# Fitting an antibody Fv to a Parcubacteria peptidase A2 domain

The surface this antibody covers has three main parts: a short helix carrying a glutamine and a glutamate, a set of strands displaying charged residues and a tyrosine, and a loop with a glutamate and a proline. It belongs to a peptidase A2 domain-containing protein from the Parcubacteria group. All structures and binding effects here are model predictions, so experiments might show something different.

Target sequence: MKYRYTSFFPPDRTLKFIKKSIVSIEVFGPKDSKNFDALVDSGADCSLFNIQVAEVLGIDLSKARPARFTGISGQIDGYRLEKIKIKVDGLNESIKIPVCFIESPTVSLLLGQEGFFDQYRIRFEKDHDTFEITPAKK

Starting Fv: VH: EVQLVQSGAEVKKPGASVKVSCKASGYTFTSASIHWVRQAPGQGLEWIGYIGLFLGIATYRRKFQGRVTMTADTSTSTVYMELSSLRSEDTAVYYCARRIYGRHYLDYWGQGTLVTVSS VL: DVQVTQSPSSLSASVGDRVTITCRSSQSVEFGPGIYLLSWYLHKPGKAPQLLIYEASTRASGVPDRFSGSGSGTDFTLTISSLQPEDFATYYCQQQRIPRITFGQGTKVEIK

Predicted structure:
Amino acid sequence: MKYRYTSFFPPDRTLKFIKKSIVSIEVFGPKDSKNFDALVDSGADCSLFNIQVAEVLGIDLSKARPARFTGISGQIDGYRLEKIKIKVDGLNESIKIPVCFIESPTVSLLLGQEGFFDQYRIRFEKDHDTFEITPAKK
Amino acid sequence: EVQLVQSGAEVKKPGASVKVSCKASGYTFTSASIHWVRQAPGQGLEWIGYIGLFLGIATYRRKFQGRVTMTADTSTSTVYMELSSLRSEDTAVYYCARRIYGRHYLDYWGQGTLVTVSS
Amino acid sequence: DVQVTQSPSSLSASVGDRVTITCRSSQSVEFGPGIYLLSWYLHKPGKAPQLLIYEASTRASGVPDRFSGSGSGTDFTLTISSLQPEDFATYYCQQQRIPRITFGQGTKVEIK
């Protein structure tokens, strides 16, 4: 499936607009699901979701493995679950990936190397304003 | 000079609702979450829940699920807690308190709001 | 849910006494090697609670040296080395292993 890059116009009008590889995904809780925009981020080791995503979907963090990360803004505490079900918009099947739910005032959803890039082939063609997500062939 | 300033005391009848405000100043409002804690007469501190300010989504202690609603207005740096279907057991001092993201404690507290529920 | 239980519920002490309060959690509150997500608060009637200790043993800014915290795993202790007149209050431990808080029942420290 091919997707277009999303353009952002920064508040500082002297800066160029920024293009990001953003895709809509459905994230599943135990009884409900919701769609969120997620950045496809080859530079992230694991997928990072804002902790409020778990809260809105009723995902239980009591058994999550605690983890502490060092980010640009200092230390970020997270709660790792191994099998979070997601469905990428425009693809037929859902997958399960490990996700670290983090407390952040700025991070929404990042799709990282572990799990996501293992199960999908991702082609970035920013010069054509597109990126492609296809199931990895088995 | 972090401050959390709460609305004034309230007297309510059973079955009514109360809405307590908490205005934050002296820090970046979205850098933290706001927790609500109450203390009934002769009782200990009881956590009610919190609101995360990035998506405006609240988490409530199960005991309060269905009776409490927490909201935020980022334009005024104010958080609200509304408790409905009040009972005499809800008579308490209600505190708002700040938790900086990445920290696991409540560092600054509001002055408290006495809510009295009496027939 | 993580439960925390304080002991004792109350105690009587004199100015200058060494006071020890314990807190036990139903699950480990360890977040990483040597990092325990347990805090202590002081609360006086008519005033907001005050943070004393966080991460089991780190004093909050402005907290006098007579307050110290220790412990690991599930068992934690707040110690006041020499009780002062302003220390007569109720003390609470608090855990937050995930972003859901539990307080202990409180320990009232009264003048003998």
């Amino acid at each position: 499936m091919k997707y277009r890059y999303t353009s952002f116009f920064p508040p500082d009008r002297t800066l160029k607009f920024i293009k990001k590889s953003i895709v809509s995904i459905e994230v599943f809780g135990p009884k409900d699901s919701k769609n969120f925009d997620a950045l496809v981020d080859s530079g992230a080791d694991c997928s990072l979701f804002n902790i409020q995503v778990a809260e809105v979907l009723g995902i239980d963090l009591s058994k999550a493995r605690p983890a502490r990360f060092t980010g640009i803004s200092g230390q970020i505490d997270g709660y790792r679950l191994e099998k979070i079900k997601i469905k990428v918009d425009g693809l037929n099947e859902s997958i399960k990936i490990p996700v670290c739910f983090i407390e952040s005032p700025t991070v929404s959803l990042l799709l990282g190397q572990e799990g996501f890039f293992d199960q999908y082939r991702i082609r970035f063609e920013k010069d054509h304003d597109t990126f492609e997500i296809t199931p990895a062939k088995k | 000079e972090v401050q959390l300033v709460q609305s004034g005391a309230e007297v309510k009848k059973p079955g009514a609702s109360v809405k307590v405000s908490c205005k934050a100043s002296g820090y970046t409002f979205t850098s933290a979450s706001i927790h609500w804690v109450r203390q009934a007469p002769g009782q200990g501190l009881e956590w009610i829940g919190y609101i995360g300010l990035f998506l405006g989504i609240a988490t409530y202690r199960r005991k309060f699920q269905g009776r409490v609603t927490m909201t935020a207005d980022t334009s005024t740096s104010t958080v609200y807690m509304e408790l409905s279907s009040l009972r005499s057991e809800d008579t308490a001092v209600y505190y708002c308190a700040r938790r900086i993201y990445g920290r696991h404690y409540l560092d600054y507290w509001g002055q408290g709001t006495l809510v009295t529920v009496s027939s | 849910d993580v439960q925390v239980t304080q002991s004792p519920s109350s105690l009587s002490a004199s100015v200058g006494d060494r006071v020890t309060i314990t807190c036990r959690s139903s699950q480990s509150v360890e977040f990483g090697p040597g990092i325990y997500l347990l805090s202590w608060y002081l609360h006086k009637p008519g005033k907001a609670p005050q943070l004393l200790i966080y991460e089991a043993s780190t004093r909050a800014s402005g907290v006098p040296d007579r307050f110290s915290g220790s412990g690991s795993g599930t068992d934690f202790t707040l110690t006041i080395s020499s009780l002062q007149p302003e220390d007569f209050a109720t003390y609470y431990c608090q855990q937050q292993r995930i972003p859901r808080i539990t307080f202990g029942q409180g320990t009232k420290v009264e003048i003998k």

Numbering is sequential along each chain and follows no antibody scheme. Binder residues are marked VH or VL, and unmarked residues are the target's. Each step is compared with the parent, meaning the best design so far, and its replacements carry forward only if it becomes the new parent.

## CDR-L3 and CDR-H2

Step 1 is VL R97H+I98D. In the parent, VL R97 hydrogen bonds to the backbone of target S62 and, through its own backbone, to Y79. VL I98 rests against L61, S62 and Y79. The variant is predicted to lose affinity.

The histidine touches S62 without hydrogen bonding. The aspartate hydrogen bonds to Y79 but leaves L61 and S62, and it sits close to the like charge of E103. Lost hydrophobic packing and repulsion plausibly outweigh a new salt bridge from VL R100 to E55, though neither replacement is isolated.

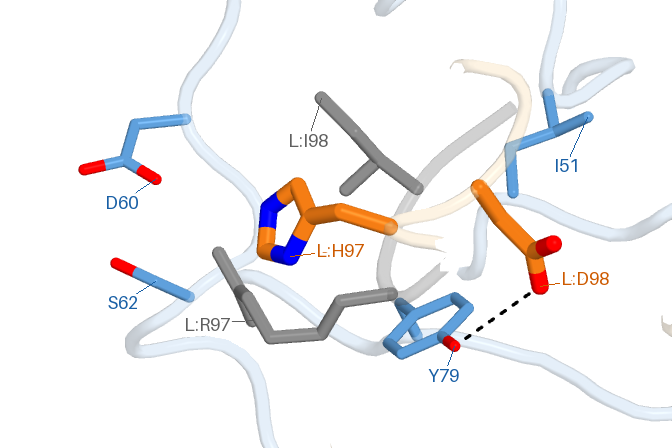
VL R97H+I98D near target I51, D60, S62 and Y79, with the old binder laid onto the new pose, old side chains gray, new ones orange and target residues blue. Here and below, any dashes link polar atoms that lie close in one sampled model; the text counts only contacts that most of the models share.

Step 2 is VH F54H. The phenylalanine lies across target N50 and the loop from P105 to S108. Placed in the parent, the replacement leaves predicted binding about where it was.

Histidine covers less of the loop, but hydrogen bonds to S108 and to the backbones of P105 and T106. A polar ring apparently recovers through hydrogen bonding what it gives up in packing.

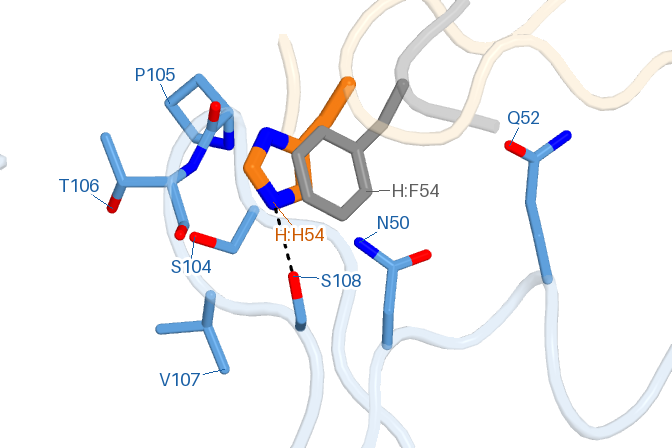
VH F54H beside target N50, Q52 and the loop from S104 to S108.

Step 3 is VL P99L, where the proline contacts target I51 and Y79. Compared with the parent, the computed binding outcome is a gain, and this variant becomes the parent.

Leucine keeps the I51 contact and reaches E103 in place of Y79. As a lone replacement it earns the credit, probably because a longer nonpolar side chain fills the space beside I51 better.

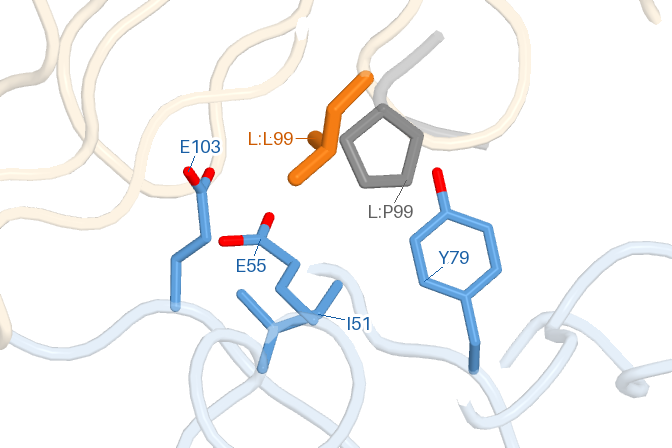
VL P99L among target I51, E55, Y79 and E103.

## Around target E55 and the strands facing CDR-L1

Step 4 is VH T59R+R103Q. In the current parent, VH T59 only grazes target E55, and VH R103 only grazes Q75. The predicted effect is that binding gets neither stronger nor weaker.

VH R59 lies against E55 without forming a salt bridge, and VH Q103 finds no lasting contact. Putting opposite charges near each other seems insufficient here.

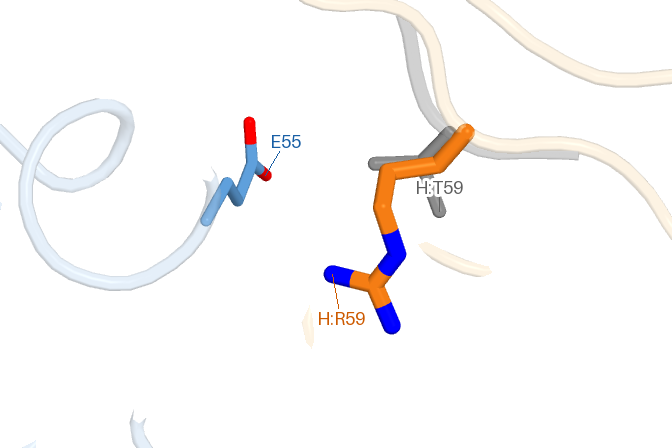
VH T59R next to target E55.

Step 5 combines VH G56L+R103Q with VL L37R+R97H. VH G56 and VH R103 brush target Q52 and Q75 respectively, VL L37 has no stable contact, and VL R97 hydrogen bonds to the S62 backbone. The variant is expected to keep roughly the parent's affinity.

VL R37 forms a salt bridge with D77 and a hydrogen bond to Y79, while VL H97 merely rests on S62. Neither VH replacement adds a contact. The new salt bridge may be worth little, or its benefit may be offset elsewhere in the set.

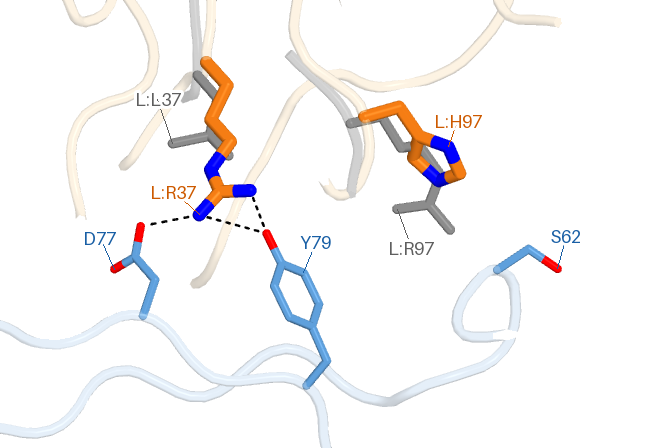
VL L37R+R97H with target S62, D77 and Y79.

Step 6 combines VH S31Y+Y50K with VL G32F+L37R. VH S31 scarcely reaches target P105, VH Y50 hydrogen bonds to E55, and neither VL residue holds a contact. Placed in the parent, the set shifts modelled binding favorably, and all four replacements carry forward.

VH Y31 packs against P105, and VH K50 forms a salt bridge with E55. VL F32 spreads over P66, A67, R68, D77 and Y79, while VL R37 again engages D77 and Y79. Added aromatic surface and charge pairing could both contribute, and the step cannot separate them.

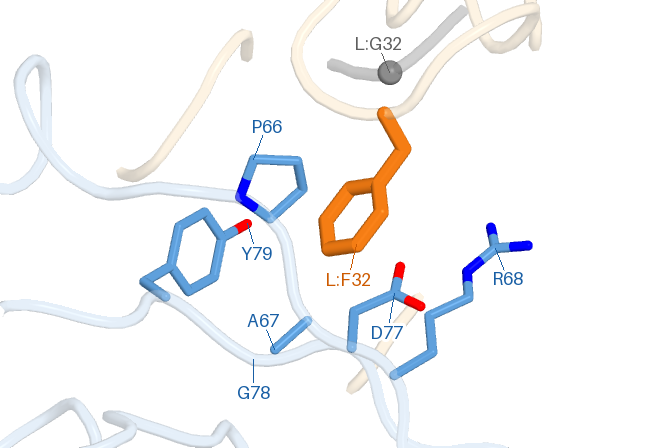
VL G32F against target P66 to R68 and D77 to Y79, with the old binder laid onto the new pose.

Step 7 is VL F32R, which replaces the ring covering target P66 to R68, D77 and Y79. Against the parent, the predicted binding outcome is a wash.

Arginine still lies along P66, R68 and D77. It gains a salt bridge to D77 but also approaches the positive R68, so attraction and repulsion may roughly cancel on this patch of mixed charge.

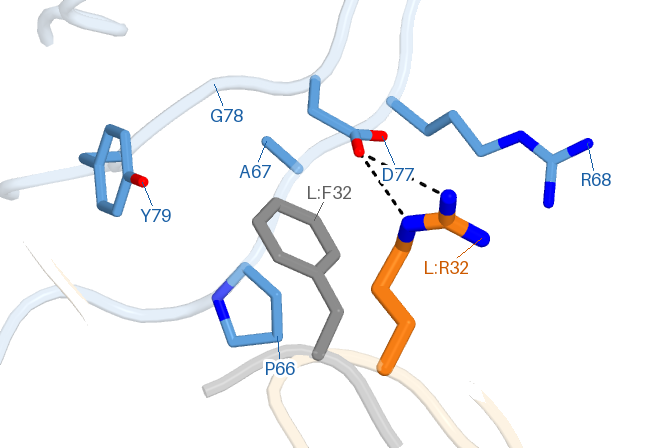
VL F32R with target P66, R68, D77 and Y79.

## The Q52 helix, the P105 loop and the L61 patch

Step 8 is VH T30I+L55T. VH T30 sits at the fringe of target P105, and VH L55 packs against N50 and Q52. The predicted effect is that binding gets much weaker.

VH I30 stays marginal. VH T55 hydrogen bonds to Q52 but no longer covers N50. Nearby, VH F54 loses V107 and S108, and VH Y101 loses its hydrogen bond to Q52. The shorter, polar residue at VH 55 is the likelier culprit, perhaps by unsettling its neighbors, but it is not tested alone.

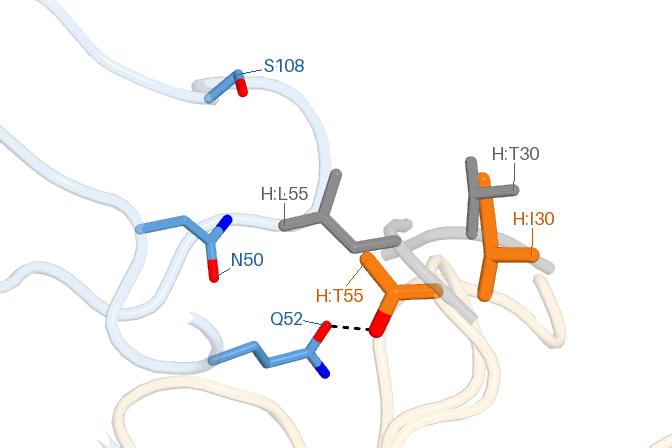
VH T30I+L55T with target N50, Q52 and S108.

Step 9 is VH Y31S+L53A. VH Y31 rests on target P105, while VH L53 makes only glancing contact with Q52. This variant is predicted to lose affinity.

The serine hardly reaches P105, the alanine has no stable contact, and VH F54 slips off S108. Rings pack well on proline, so losing the tyrosine is a reasonable explanation, although VH L53 might also support the shape of CDR-H2.

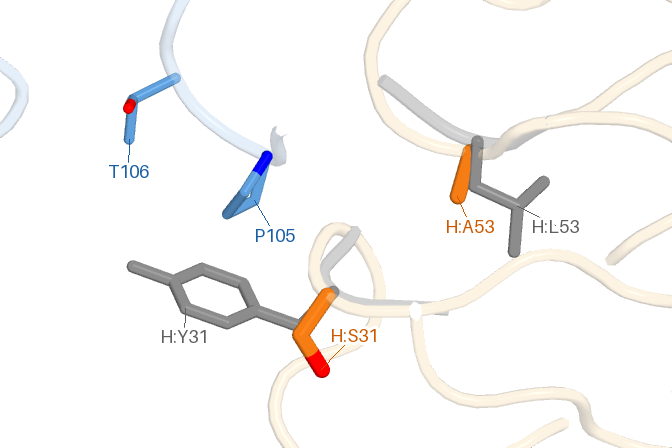
VH Y31S+L53A near target P105 and T106.

Step 10 pairs VH T30V with VL I98T. VH T30 skims target P105, and VL I98 covers L61, S62 and Y79. In the parent, the pair shifts computed binding unfavorably.

VH V30 remains peripheral, and VL T98 retains only Y79. As in step 1, a more polar residue at VL 98 gives up L61 and S62. Both steps include another replacement, but together they suggest that this patch prefers isoleucine's nonpolar bulk.

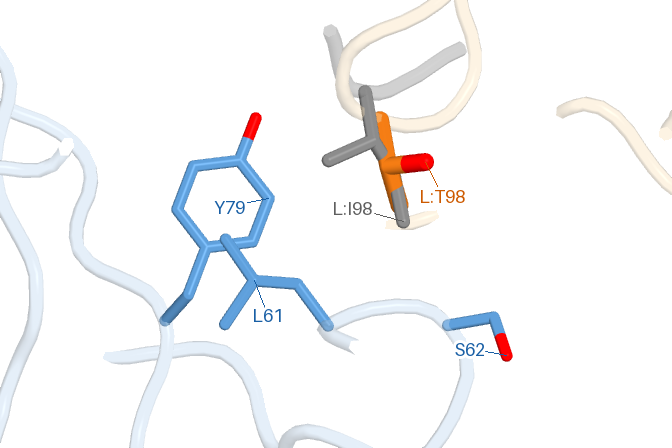
VL I98T against target L61, S62 and Y79.

## CDR-H3 and the surrounding loops

Step 11 pairs VH Y101K with VL P33Y. VH Y101 hydrogen bonds to target Q52 and lies along E103, S104 and P105, whereas VL P33 just brushes P66. Relative to the parent, the predicted binding outcome is a large loss.

The variant cannot be placed reliably on the target, so there are no new contacts to explain the result or to divide the blame.

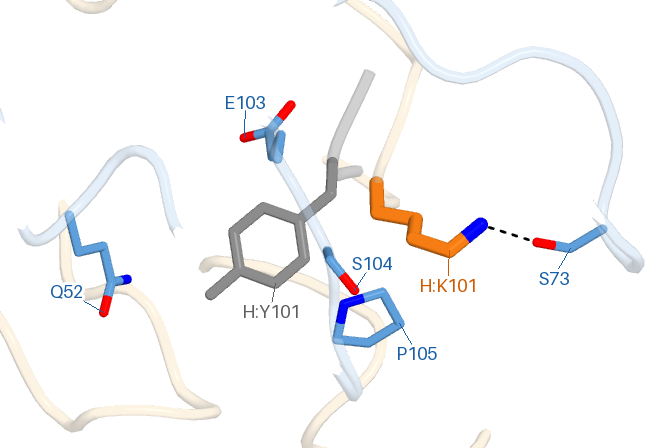
VH Y101K with target Q52, S73, E103, S104 and P105.

Step 12 is VH Y101A alone, replacing the same tyrosine between target Q52 and the stretch from E103 to P105. The expected effect is that binding gets weaker.

Alanine touches only E103, giving up S104, P105 and the hydrogen bond to Q52. This isolates the tyrosine side chain as a contributor, probably because its ring spans a length of loop that a methyl group cannot.

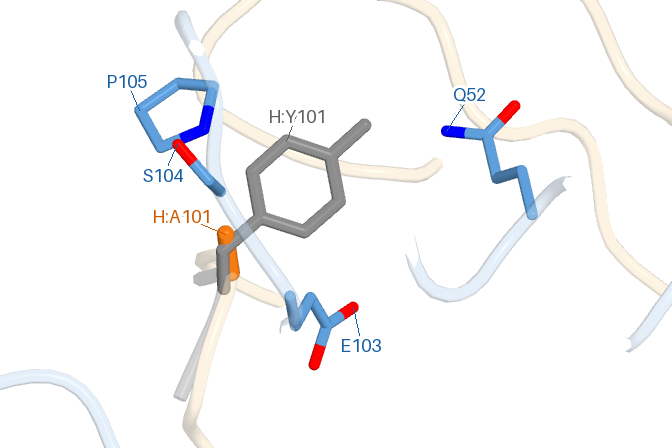
VH Y101A beside target Q52, E103, S104 and P105.

Step 13 is VH Y31W+I57H. VH Y31 sits on target P105. VH I57 contacts Q52 and V56 and hydrogen bonds to Q52 through its backbone. The variant is predicted to keep about the parent's affinity.

Tryptophan still covers P105, and histidine keeps V56 while trading Q52 for E55. Both positions seem to accept another bulky side chain, unless opposing effects cancel.

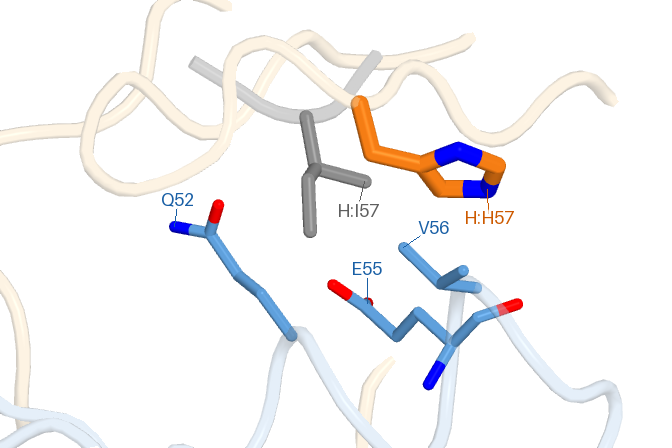
VH I57H with target Q52, E55 and V56.

Step 14 pairs VH G102N with VL R97H. VH G102 hydrogen bonds through its backbone to target E103, and VL R97 now has only slight contact with S62. Placed in the parent, the pair shifts predicted binding favorably, and both replacements carry forward.

VH N102 keeps the bond to E103, packs against I76 and hydrogen bonds to the D77 backbone, linking the target's loop and strand. VL H97 holds no steady contact. The asparagine is therefore the more plausible source of the gain, though it is not isolated.

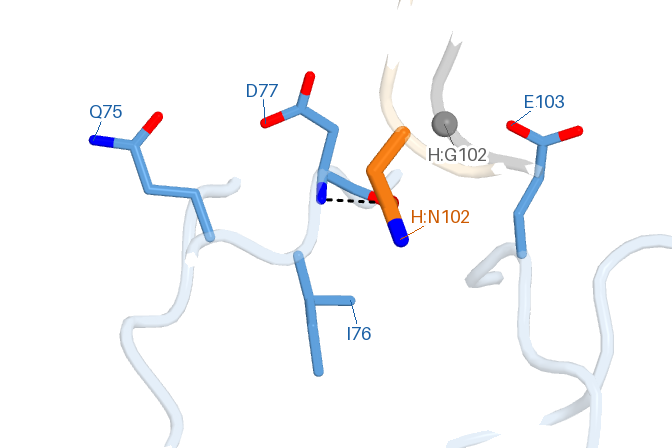
VH G102N among target Q75, I76, D77 and E103.

Step 15 is VH Y31M, again replacing the ring on target P105. With the parent as the reference, the modelled binding outcome is essentially a draw.

Methionine packs against P105 too. Taken with the tryptophan and serine variants, this suggests that the position needs enough size to reach the proline and need not be aromatic.

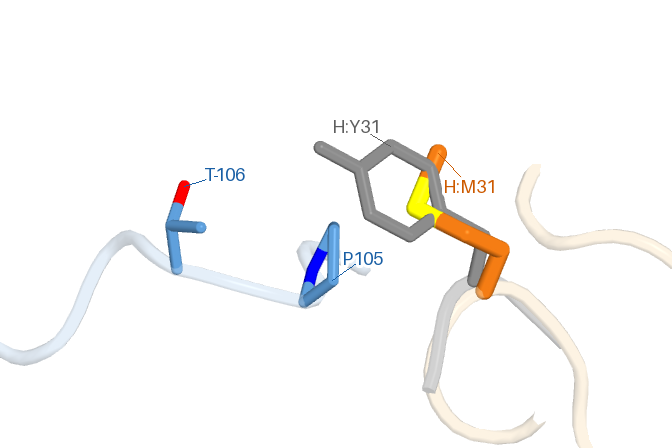
VH Y31M near target P105 and T106.

Step 16 combines VH Y101F with VL F32R+R37T+H97Y. VH Y101 lies along target E103 to P105, and VL F32 covers P66 to R68. VL R37 bonds to D77 and Y79, while VL H97 has no lasting contact. The predicted effect is that binding gets weaker.

VH F101 preserves the loop packing, and VL Y97 hydrogen bonds to the S62 backbone. VL R32 pairs with D77 but sits near the like charge of R68, and VL T37 loses touch with the target. Since VL F32R alone is neutral in step 7, suspicion falls on removing VL R37. Step 5 shows, however, that this arginine does not guarantee a gain, so its value may depend on its neighbors.

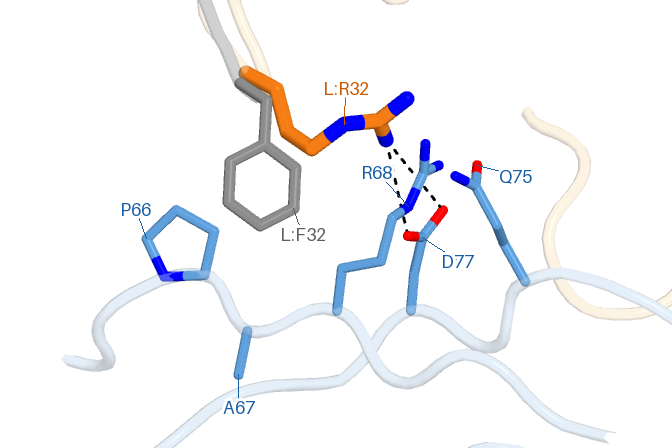
VL F32R with target P66, A67, R68, Q75 and D77.

Step 17 is VH F54N+N102G. VH F54 covers target N50 and P105 to S108, with a backbone hydrogen bond to Q52, and VH N102 engages I76, D77 and E103. The variant is expected to lose affinity.

VH N54 hydrogen bonds to Q52 and the P105 backbone but packs only against P105. VH G102 keeps just the bond to E103, and the backbones of VH G56 and VH I57 release Q52. Either replacement could be responsible. Unlike histidine in step 2, asparagine at VH 54 may be too small to hold CDR-H2 in place.

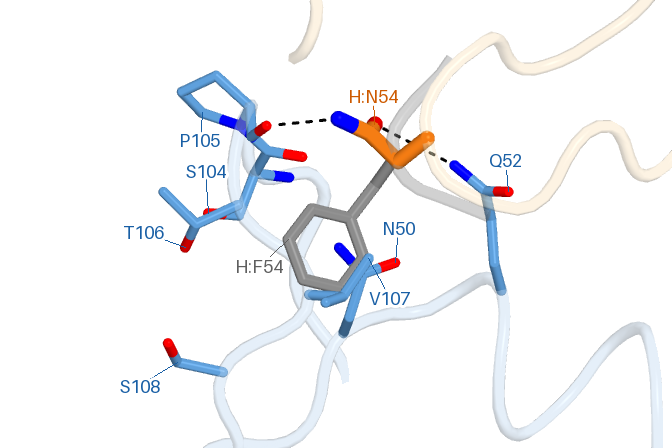
VH F54N beside target N50, Q52 and the loop from S104 to S108.

## The whole interface

The best design is the one from step 14, with VH S31Y+Y50K+G102N and VL G32F+L37R+R97H+P99L. It is predicted to bind far better than the starting Fv, and its interface is modelled with confidence.

Final Fv: VH: EVQLVQSGAEVKKPGASVKVSCKASGYTFTYASIHWVRQAPGQGLEWIGKIGLFLGIATYRRKFQGRVTMTADTSTSTVYMELSSLRSEDTAVYYCARRIYNRHYLDYWGQGTLVTVSS VL: DVQVTQSPSSLSASVGDRVTITCRSSQSVEFFPGIYRLSWYLHKPGKAPQLLIYEASTRASGVPDRFSGSGSGTDFTLTISSLQPEDFATYYCQQQHILRITFGQGTKVEIK

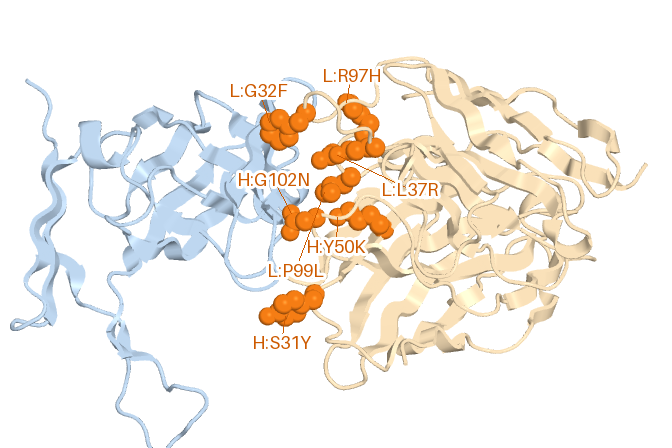
The final complex, with the target pale blue, the binder pale orange and side chains that differ from the start shown as orange spheres.

On the target's P105 loop, the predictions favor broad side chains: a ring at VH 54, an aromatic at VH 101, and something as large as methionine or tyrosine at VH 31. Along the helix, they favor a CDR-H2 backbone that hydrogen bonds to Q52, with leucine at VH 55. Leucine at VL 99, against I51, is the only gain traced to a single replacement.

Polar residues appear in the improved designs where they have a definite partner: VH K50 with E55, VL R37 with D77 and Y79, and VH N102 with the D77 backbone. Each arrives with other replacements, so their individual worth is inferred. Nearby, VL 32 takes phenylalanine or arginine across the strands, and VL 98 does best as isoleucine against L61 and Y79.

The predictions argue against stripping the ring from VH 101 and, less directly, against small polar residues at VH 31, VH 54, VH 55, VL 37 and VL 98, or an acid near target E103. On this surface, they generally favor polar contacts that are added while the existing packing stays intact.